The binder covers a patch of spermidine N(1)-acetyltransferase from Piscirickettsia where helices lie beside strands near the end of the chain. The surface mixes charged side chains with hydrophobic ones, and the binder is an antibody Fv that meets it with both its heavy and light chains. All the structures and binding outcomes here come from computation, and none has been measured.

Target sequence: MAVHAKRVYFRAIEETDIDYLYLWSNDDEINEMLCGWHFPGSKGFIRDWVANQDKDQNNRRFIICNSDDNKPIGTISLVHIDWKNRNAYLGIMIGNKEYQGKGYGEESIKLITDYSFLELDLVRLDTDIIEYNYKSIGLFEKLGWIKEGCKNNFFYRKGKRWHRLSYGIEK

Starting design: VH: QVQLVQSGAEVKKPGASVKVSCKASGYTSIVNYVNWVRQAPGQGLEWMGLITVYNGTPNYAQKLQGRVTMTTDTSTSTAYMELRSLRSDDTAVYYCARFSRLSASYYWGQGTLVTVSS VL: DIQMTQSPSSLSASVGDRVTITCKASQNIFYVVGWYQQKPGKAPKRLIYSAIFLDSGVPSRFSGSGSGTEFTLTISNLQPEDFATYYCQQQWGYRFTFGQGTKLEIK

Structure prediction before any mutation:
């Protein structure tokens, strides 16, 4: 399934994406800015992860592609979709550094938010941001996400503990 | 392009209520929140409250709790703010401001002057 | 509600000057501050979001800084159109509050 905006579209994750996912998931600069716990990942681990994407209706993960050249630029996901309470957690990662800082993340979040509210009939999305990732903080706040909470000293990275900031947007 | 049109100016007596409307035109299905902000003559901006459009969930400024009611009508794309038990210091221009996630921008209504005088 | 204490309440400056306006929050609000400009008879216009980022179409002579409890708006090389009233606004949770404003007047 493809979902389209001006400069980006979303598609299913395919086996041809394994090399991109492997490089992105093992990039220290990218992973430092994400809330997830990342161990170094083998290609085998990534391949198994890709093979299992269609087996869980509560997680919808996509490749973000540039509309002009069809180049994969990152991933965007709705995870822990709660169909009863009509909410989900949003994850985004622009892995291709050539496309970072150029508004592709903004377009992608706008697109997934509209998809979530208009097609999936969700009423709320959540996301968390590690406190030093002020570019993501700015991006979500620009897009109308409201800071709702803080889990103190949640992350341990580079000898320090860091807060986990919680953001939400309602339909 | 979203435009916000507010109801016209009103003159009220102390103790009365006022209900100000804020109607959106244009593509409105992607508007998440409505803020109400007022400004007394010669004074600064005062946030009154915020209501989420779909759920109709209000969040009122602490000082106005108990005197203000905010509602939405999604079928007409109109938001309402009602202020009760009016006092002379409620004389102000009342603004609605709605965020559009399409443009990532706030849109402001033209303002509604409410004058409270005996 | 989180209080925003803005200073100064007014200041006078000349075209070309550099000015700073400060806001202090009553508690840690991290980066959750916007800065707004308002001209007489007009609705406010957002200049800065998340304490440090310029909104679309805002001249680069405007800049924001700070985090936690103390925030600053700086206007370099003042232009005639910059004489207005400026407000900070905190946006923590669903409860947004403004500072009392700073009126910037031409000297």
């Amino acid at each position: 399934m493809a979902v389209h905006a001006k400069r980006v579209y979303f598609r299913a994750i395919e086996e041809t994406d394994i090399d991109y996912l492997y490089l992105w998931s093992n990039d220290d600069e990218i992973n430092e800015m994400l809330c997830g716990w990342h161990f170094p990942g083998s290609k085998g681990f990534i391949r198994d992860w890709v093979a299992n994407q269609d087996k869980d209706q509560n997680n919808r993960r996509f490749i973000i592609c540039n509309s002009d050249d069809n180049k994969p630029i990152g991933t965007i996901s709705l995870v822990h979709i709660d169909w009863k309470n009509r909410n989900a957690y949003l994850g985004i990662m622009i892995g291709n550094k050539e496309y970072q800082g150029k508004g592709y993340g903004e377009e992608s979040i706008k697109l997934i938010t509209d998809y979530s509210f208009l097609e999936l009939d969700l009423v709320r999305l959540d996301t968390d941001i590690i406190e030093y990732n002020y570019k993501s903080i700015g991006l979500f706040e620009k897009l109308g996400w409201i800071k709702e909470g803080c889990k103190n000293n949640f992350f341990y990275r580079k000898g320090k503990r860091w807060h986990r900031l919680s953001y939400g947007i309602e339909k | 392009q979203v435009q916000l049109v507010q109801s016209g100016a009103e003159v009220k007596k102390p103790g009365a209520s006022v209900k100000v409307s804020c109607k959106a035109s244009g593509y409105t299905s992607i508007v998440n929140y409505v803020n109400w902000v007022r400004q007394a003559p010669g004074q600064g901006l005062e946030w009154m409250g915020l209501i989420t459009v779909y759920n109709g969930t209000p969040n009122y400024a602490q000082k106005l709790q108990g005197r203000v009611t905010m509602t939405t009508d999604t079928s007409t794309s109109t938001a309402y703010m009602e202020l009760r038990s009016l006092r002379s210091d409620d004389t102000a221009v009342y603004y609605c401001a709605r965020f559009s996630r399409l443009s990532a921008s706030y849109y402001w209504g033209q303002g509604t002057l409410v004058t409270v005088s005996s | 509600d989180i209080q925003m204490t803005q200073s100064p309440s007014s200041l006078s400056a000349s075209v070309g000057d550099r000015v700073t306006i400060t806001c202090k929050a009553s508690q840690n609000i991290f980066y959750v501050v916007g800065w707004y400009q308002q001209k007489p008879g007009k609705a406010p216009k957002r200049l800065i979001y998340s304490a440090i980022f310029l909104d679309s179409g805002v001249p680069s002579r405007f800049s924001g800084s700070g985090s936690g409890t103390e925030f600053t708006l700086t206007i370099s090389n003042l232009q005639p159109e910059d004489f207005a009233t400026y407000y900070c606004q905190q946006q923590w949770g669903y409860r947004f509050t403004f500072g009392q404003g700073t009126k910037l007047e031409i000297k």

Residues are numbered sequentially along each chain, without an antibody numbering scheme. Each variant adds one mutation to the parent sequence, meaning the best design so far.

## Heavy Tyr33 to leucine

Does leucine in place of heavy Tyr33 disrupt association with the target? No, predicted association is essentially unaffected. This CDR-H1 tyrosine lies against target Ile146 and hydrogen-bonds to the backbone of target Glu170. Leucine keeps the hydrophobic contact but cannot make the bond, which therefore seems dispensable. The parent keeps its tyrosine.

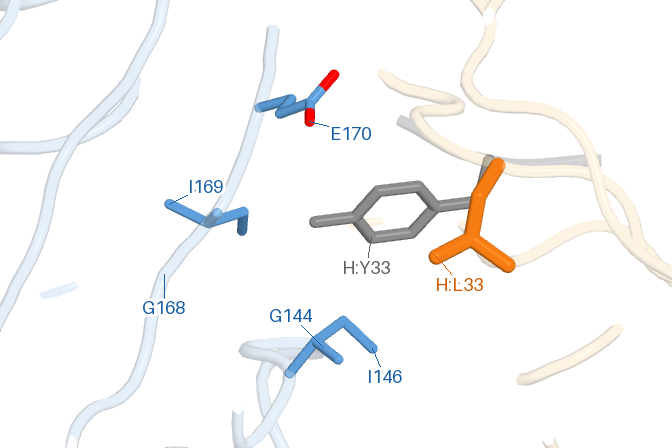
Leucine in place of heavy Tyr33 near target Ile146 and Glu170, with the old side chain gray, the new one orange and target residues blue. Here and below, any dashes link polar atoms that lie close in one sampled model; the text follows the consensus of the predictions, so the two can differ.

## Heavy Tyr27 to methionine

Can you tell whether methionine in place of heavy Tyr27 improves or worsens binding? It looks neutral in the prediction. Neither residue makes steady contact with the target from this CDR-H1 position. Nearby, heavy Tyr33 trades its bond to target Glu170 for contact with target Gly144, and light Phe96 leaves target Ile146, with no evident net effect. The parent is unchanged.

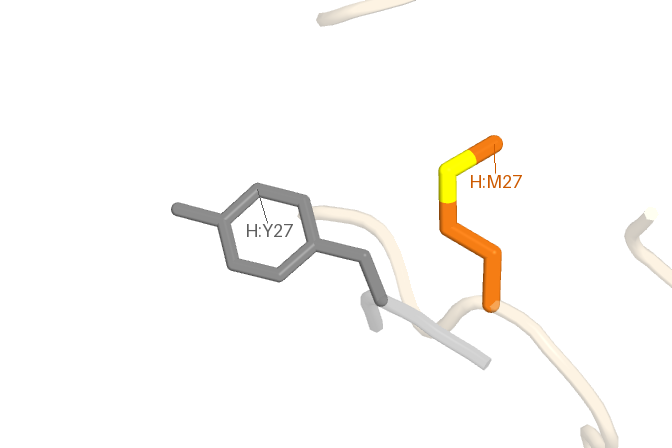
Methionine in place of heavy Tyr27, with the old binder laid onto the new pose and no target residue close enough to draw.

## Heavy Arg101 to methionine

Does the variant with methionine in place of heavy Arg101 bind more tightly than the parent? Yes, it is predicted to bind more tightly. The CDR-H3 arginine forms a salt bridge with target Asp114 and touches target Phe117. Methionine instead settles among target Lys110, Thr113, Leu143 and Ile169.

A flexible, uncharged side chain probably suits these largely nonpolar surroundings, and it avoids placing a positive charge near the lysine. Neighbors adjust too: heavy Ile30 reaches target Phe117 and Leu118, heavy Asn55 gains a backbone bond with target Lys171, and heavy Asn32 loses its bond to target Glu170. This variant becomes the parent.

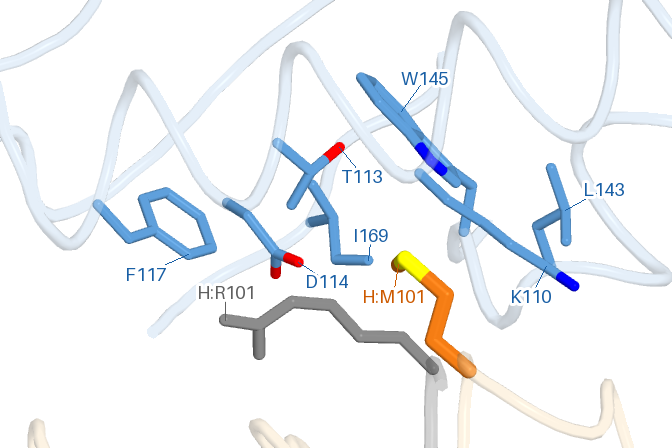
Methionine in place of heavy Arg101, among target Lys110, Thr113, Asp114, Phe117, Leu143 and Ile169.

## Heavy Phe99 to lysine

Does lysine in place of heavy Phe99 disrupt association? Yes, the modelled association is severely weakened. The CDR-H3 phenylalanine rests on target Leu143 and Gly144, whereas lysine offers only a hydrogen bond to the backbone of target Glu141. That is probably poor compensation for losing the ring's packing and bringing a charge into the interface. Phe99 stays.

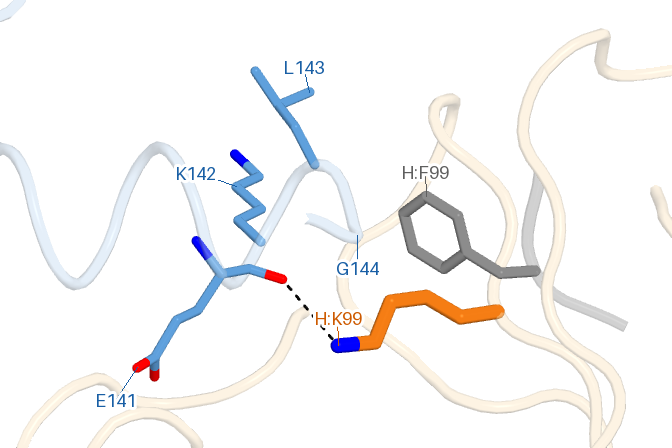
Lysine in place of heavy Phe99, beside target Glu141, Lys142, Leu143 and Gly144.

## Light Tyr49 to arginine

Does arginine in place of light Tyr49 improve or worsen binding? It greatly worsens predicted binding. This framework tyrosine lies across target Gly138 and Lys142, where the glycine leaves room for a flat ring to approach the helix. The variant cannot be placed reliably on the target, so its contacts are unknown. Lost ring packing and repulsion from the lysine are plausible causes. Tyr49 stays.

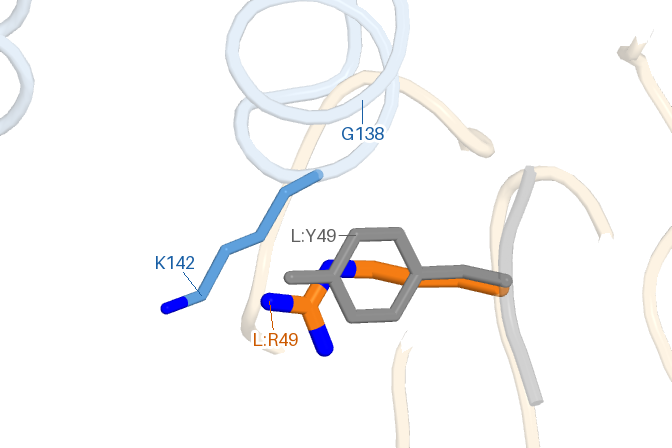
Arginine in place of light Tyr49, laid onto the earlier design's pose near target Gly138 and Lys142.

## Heavy Val53 to asparagine

Does asparagine in place of heavy Val53 give tighter binding than the parent has? No, computed binding is about as tight. Although this position is in CDR-H2, neither side chain consistently touches the target, which may be why the change in polarity matters little. The mutation is not kept.

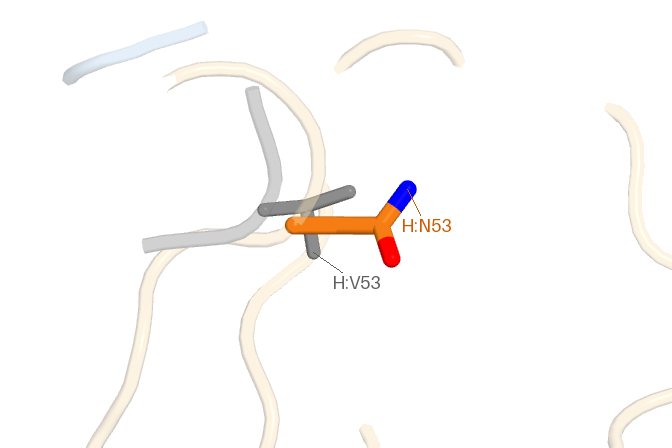
Asparagine in place of heavy Val53, with no target residue close enough to draw.

## Light Ser50 to arginine

Is association disrupted by arginine in place of light Ser50? Yes, the prediction is far poorer. The small CDR-L2 serine hydrogen-bonds to target Glu141. Arginine could in principle pair with that glutamate, but no trustworthy pose emerges. Perhaps it is too long for a site where serine already reaches its partner. Ser50 stays.

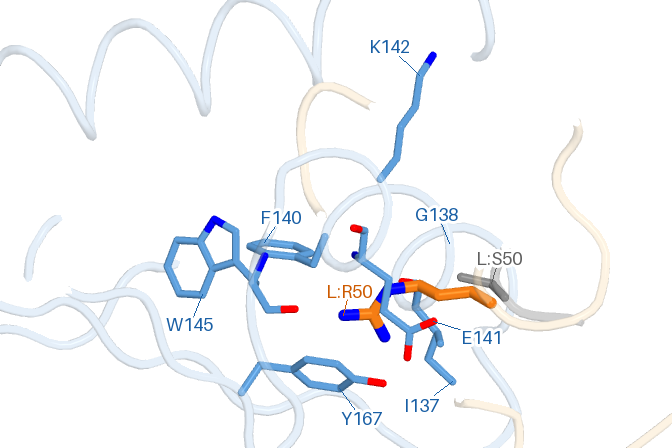
Arginine in place of light Ser50, laid onto the earlier design's pose near target Ile137, Gly138, Glu141 and Lys142.

## Light Val32 to serine

Can you tell whether serine in place of light Val32 helps or harms binding? It improves predicted binding. The CDR-L1 valine presses against target Glu141 and Lys147, but has no polar group to offer them. Serine hydrogen-bonds to both, so a small hydroxyl appears to suit this charged spot better. Meanwhile, heavy Tyr54 picks up contact with target Val123, and heavy Asn55 gives up its backbone bond with target Lys171. This variant becomes the parent, carrying heavy Met101 as well.

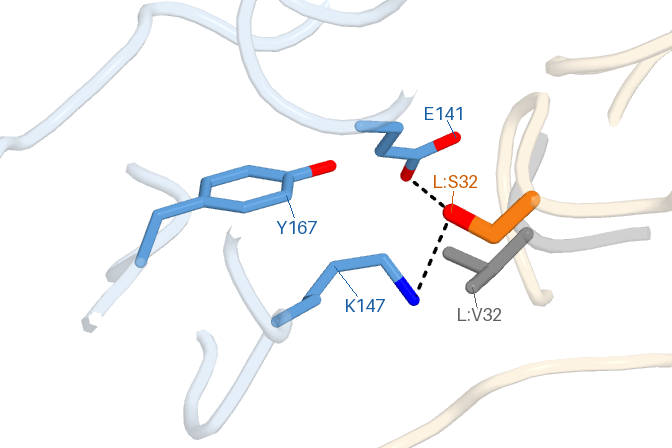
Serine in place of light Val32, near target Glu141, Lys147 and Tyr167.

## Light Gly93 to lysine

With lysine in place of light Gly93, does the variant bind more tightly than the parent? No, it is expected to bind much the same. The CDR-L3 glycine makes a backbone-to-backbone hydrogen bond with target Lys147. Lysine preserves it and touches target Glu148 without forming a salt bridge. Light Ile29 gains a backbone bond to target Lys147, while light Phe96 loses touch with target Ile146. The parent keeps glycine.

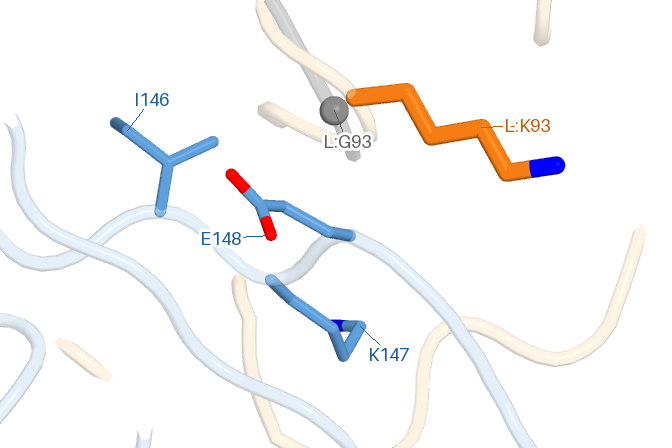
Lysine in place of light Gly93, beside target Ile146, Lys147 and Glu148.

## Light Gly93 to asparagine

Does asparagine in place of light Gly93 disrupt association? No, modelled association hardly changes. Again the backbone bond to target Lys147 survives and the side chain touches target Glu148. Heavy Val31 gains contact with target Phe117, while light Tyr94 loses its bond to target Glu170. Both mutations suggest that this position works mainly through its backbone. Gly93 stays.

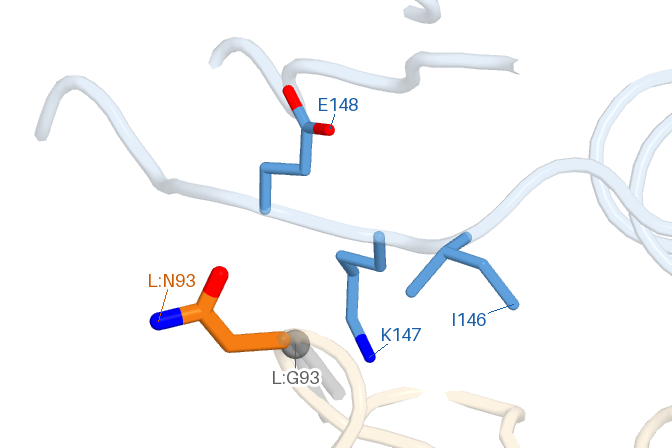
Asparagine in place of light Gly93, beside target Ile146, Lys147 and Glu148.

## Light Phe30 to threonine

Does threonine in place of light Phe30 improve or worsen binding? It worsens predicted binding. The CDR-L1 ring spans target Glu131, Cys150, His163 and Leu165, of which threonine reaches only the leucine. Threonine and the backbone of light Ile29 form new hydrogen bonds to target Lys147, but these apparently cannot replace the broad packing. Light Tyr94 also loses its bond to target Glu170. Phe30 stays.

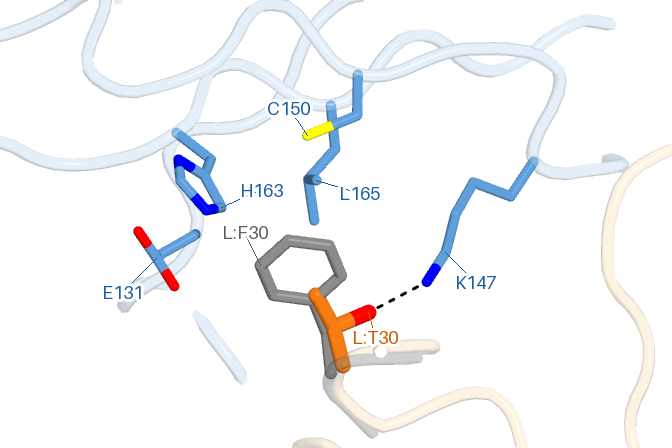
Threonine in place of light Phe30, near target Glu131, Lys147, Cys150, His163 and Leu165.

## Heavy Asn32 to serine

Does serine in place of heavy Asn32 make binding tighter? No, the prediction is about level with the parent. In the current parent, this CDR-H1 asparagine touches target Ile169 and again bonds to the backbone of target Glu170. The shorter serine holds neither contact. Heavy Met101 reaches target Ile169 and heavy Val31 meets target Phe117, which may offset the loss. The parent is unchanged.

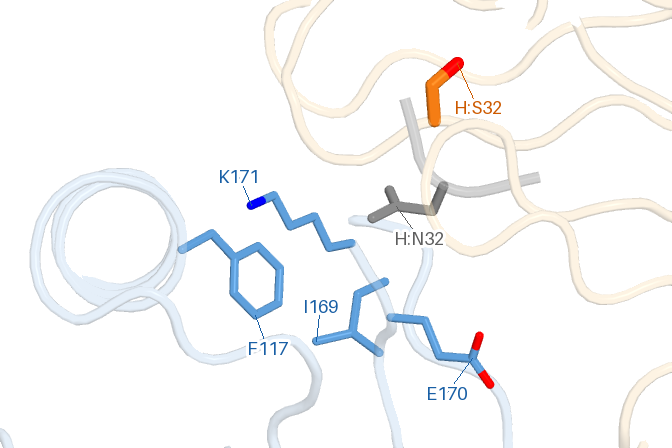
Serine in place of heavy Asn32, near target Phe117, Ile169, Glu170 and Lys171.

## Heavy Ile30 to lysine

Does lysine in place of heavy Ile30 disrupt association? No, computed association stays similar. The CDR-H1 isoleucine contacts target Phe117 and Leu118, and lysine keeps only the leucine contact. Its long carbon chain may be an adequate substitute there. The mutation is not kept.

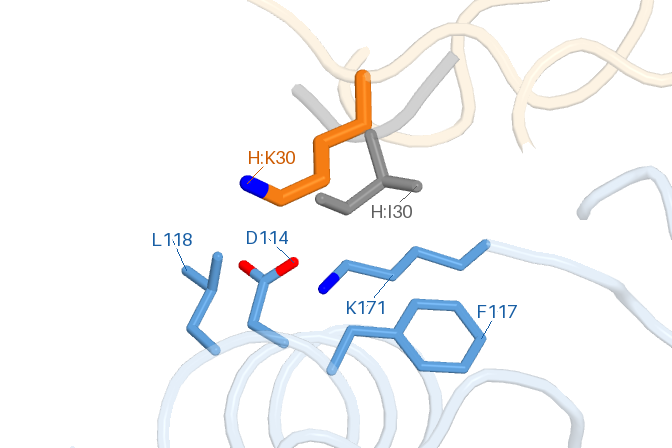
Lysine in place of heavy Ile30, near target Asp114, Phe117, Leu118 and Lys171.

## Light Tyr94 to arginine

Can you tell whether arginine in place of light Tyr94 improves or worsens binding? Neither; the predicted effect is neutral. The CDR-L3 tyrosine lies against target Ile146 and hydrogen-bonds to target Glu148 and Glu170. Arginine keeps the isoleucine contact and forms salt bridges with both glutamates. However, it sits near the like charge of target Arg124, and light Phe96 loses contact with target Ile146, so gains and losses may cancel. Tyr94 stays.

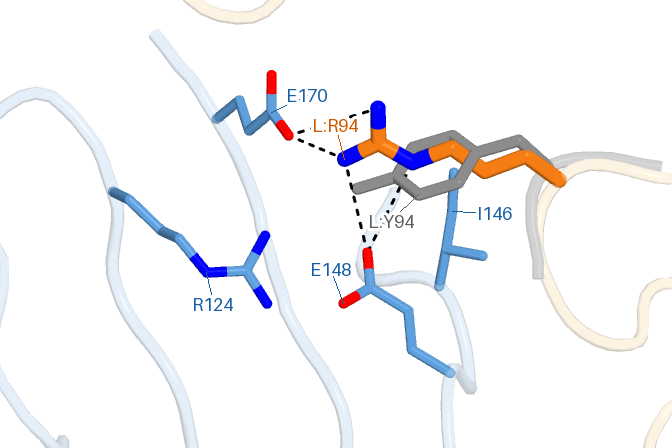
Arginine in place of light Tyr94, among target Arg124, Ile146, Glu148 and Glu170.

## What the predictions favor

The best design overall has methionine in place of heavy Arg101 and serine in place of light Val32. It is predicted to bind far better than the starting design, and its interface is modelled with confidence.

Final design: VH: QVQLVQSGAEVKKPGASVKVSCKASGYTSIVNYVNWVRQAPGQGLEWMGLITVYNGTPNYAQKLQGRVTMTTDTSTSTAYMELRSLRSDDTAVYYCARFSMLSASYYWGQGTLVTVSS VL: DIQMTQSPSSLSASVGDRVTITCKASQNIFYSVGWYQQKPGKAPKRLIYSAIFLDSGVPSRFSGSGSGTEFTLTISNLQPEDFATYYCQQQWGYRFTFGQGTKLEIK

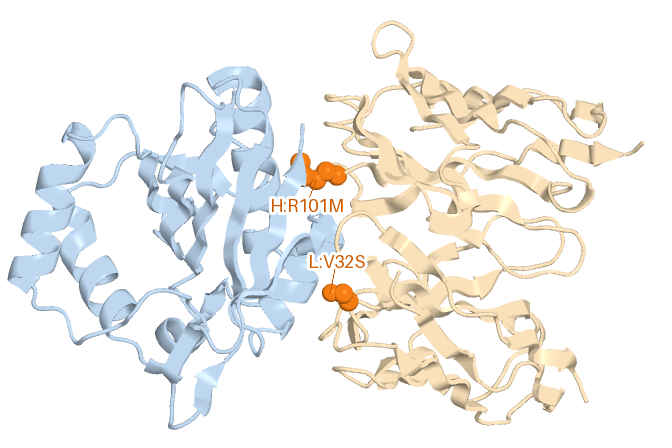
The whole final complex, with the target pale blue, the binder pale orange and the side chains that differ from the start as orange spheres.

The predictions favor aromatic rings at heavy 99 over target Leu143 and Gly144, at light 49 over target Gly138 and Lys142, and at light 30 beside target Cys150, His163 and Leu165. At heavy 101 they prefer a flexible hydrophobic side chain reaching target Thr113 and Leu143, even at the cost of a salt bridge. Around target Glu141 and Lys147 they favor small hydrogen-bonding residues, with serine at light 32 and 50.

Heavy 27, 30, 32, 33 and 53 and light 93 and 94 tolerate the mutations tried, without clear gain. The changes to avoid are long, positively charged side chains at heavy 99, light 49 or light 50, and giving up the broad ring contact at light 30 for a small polar residue.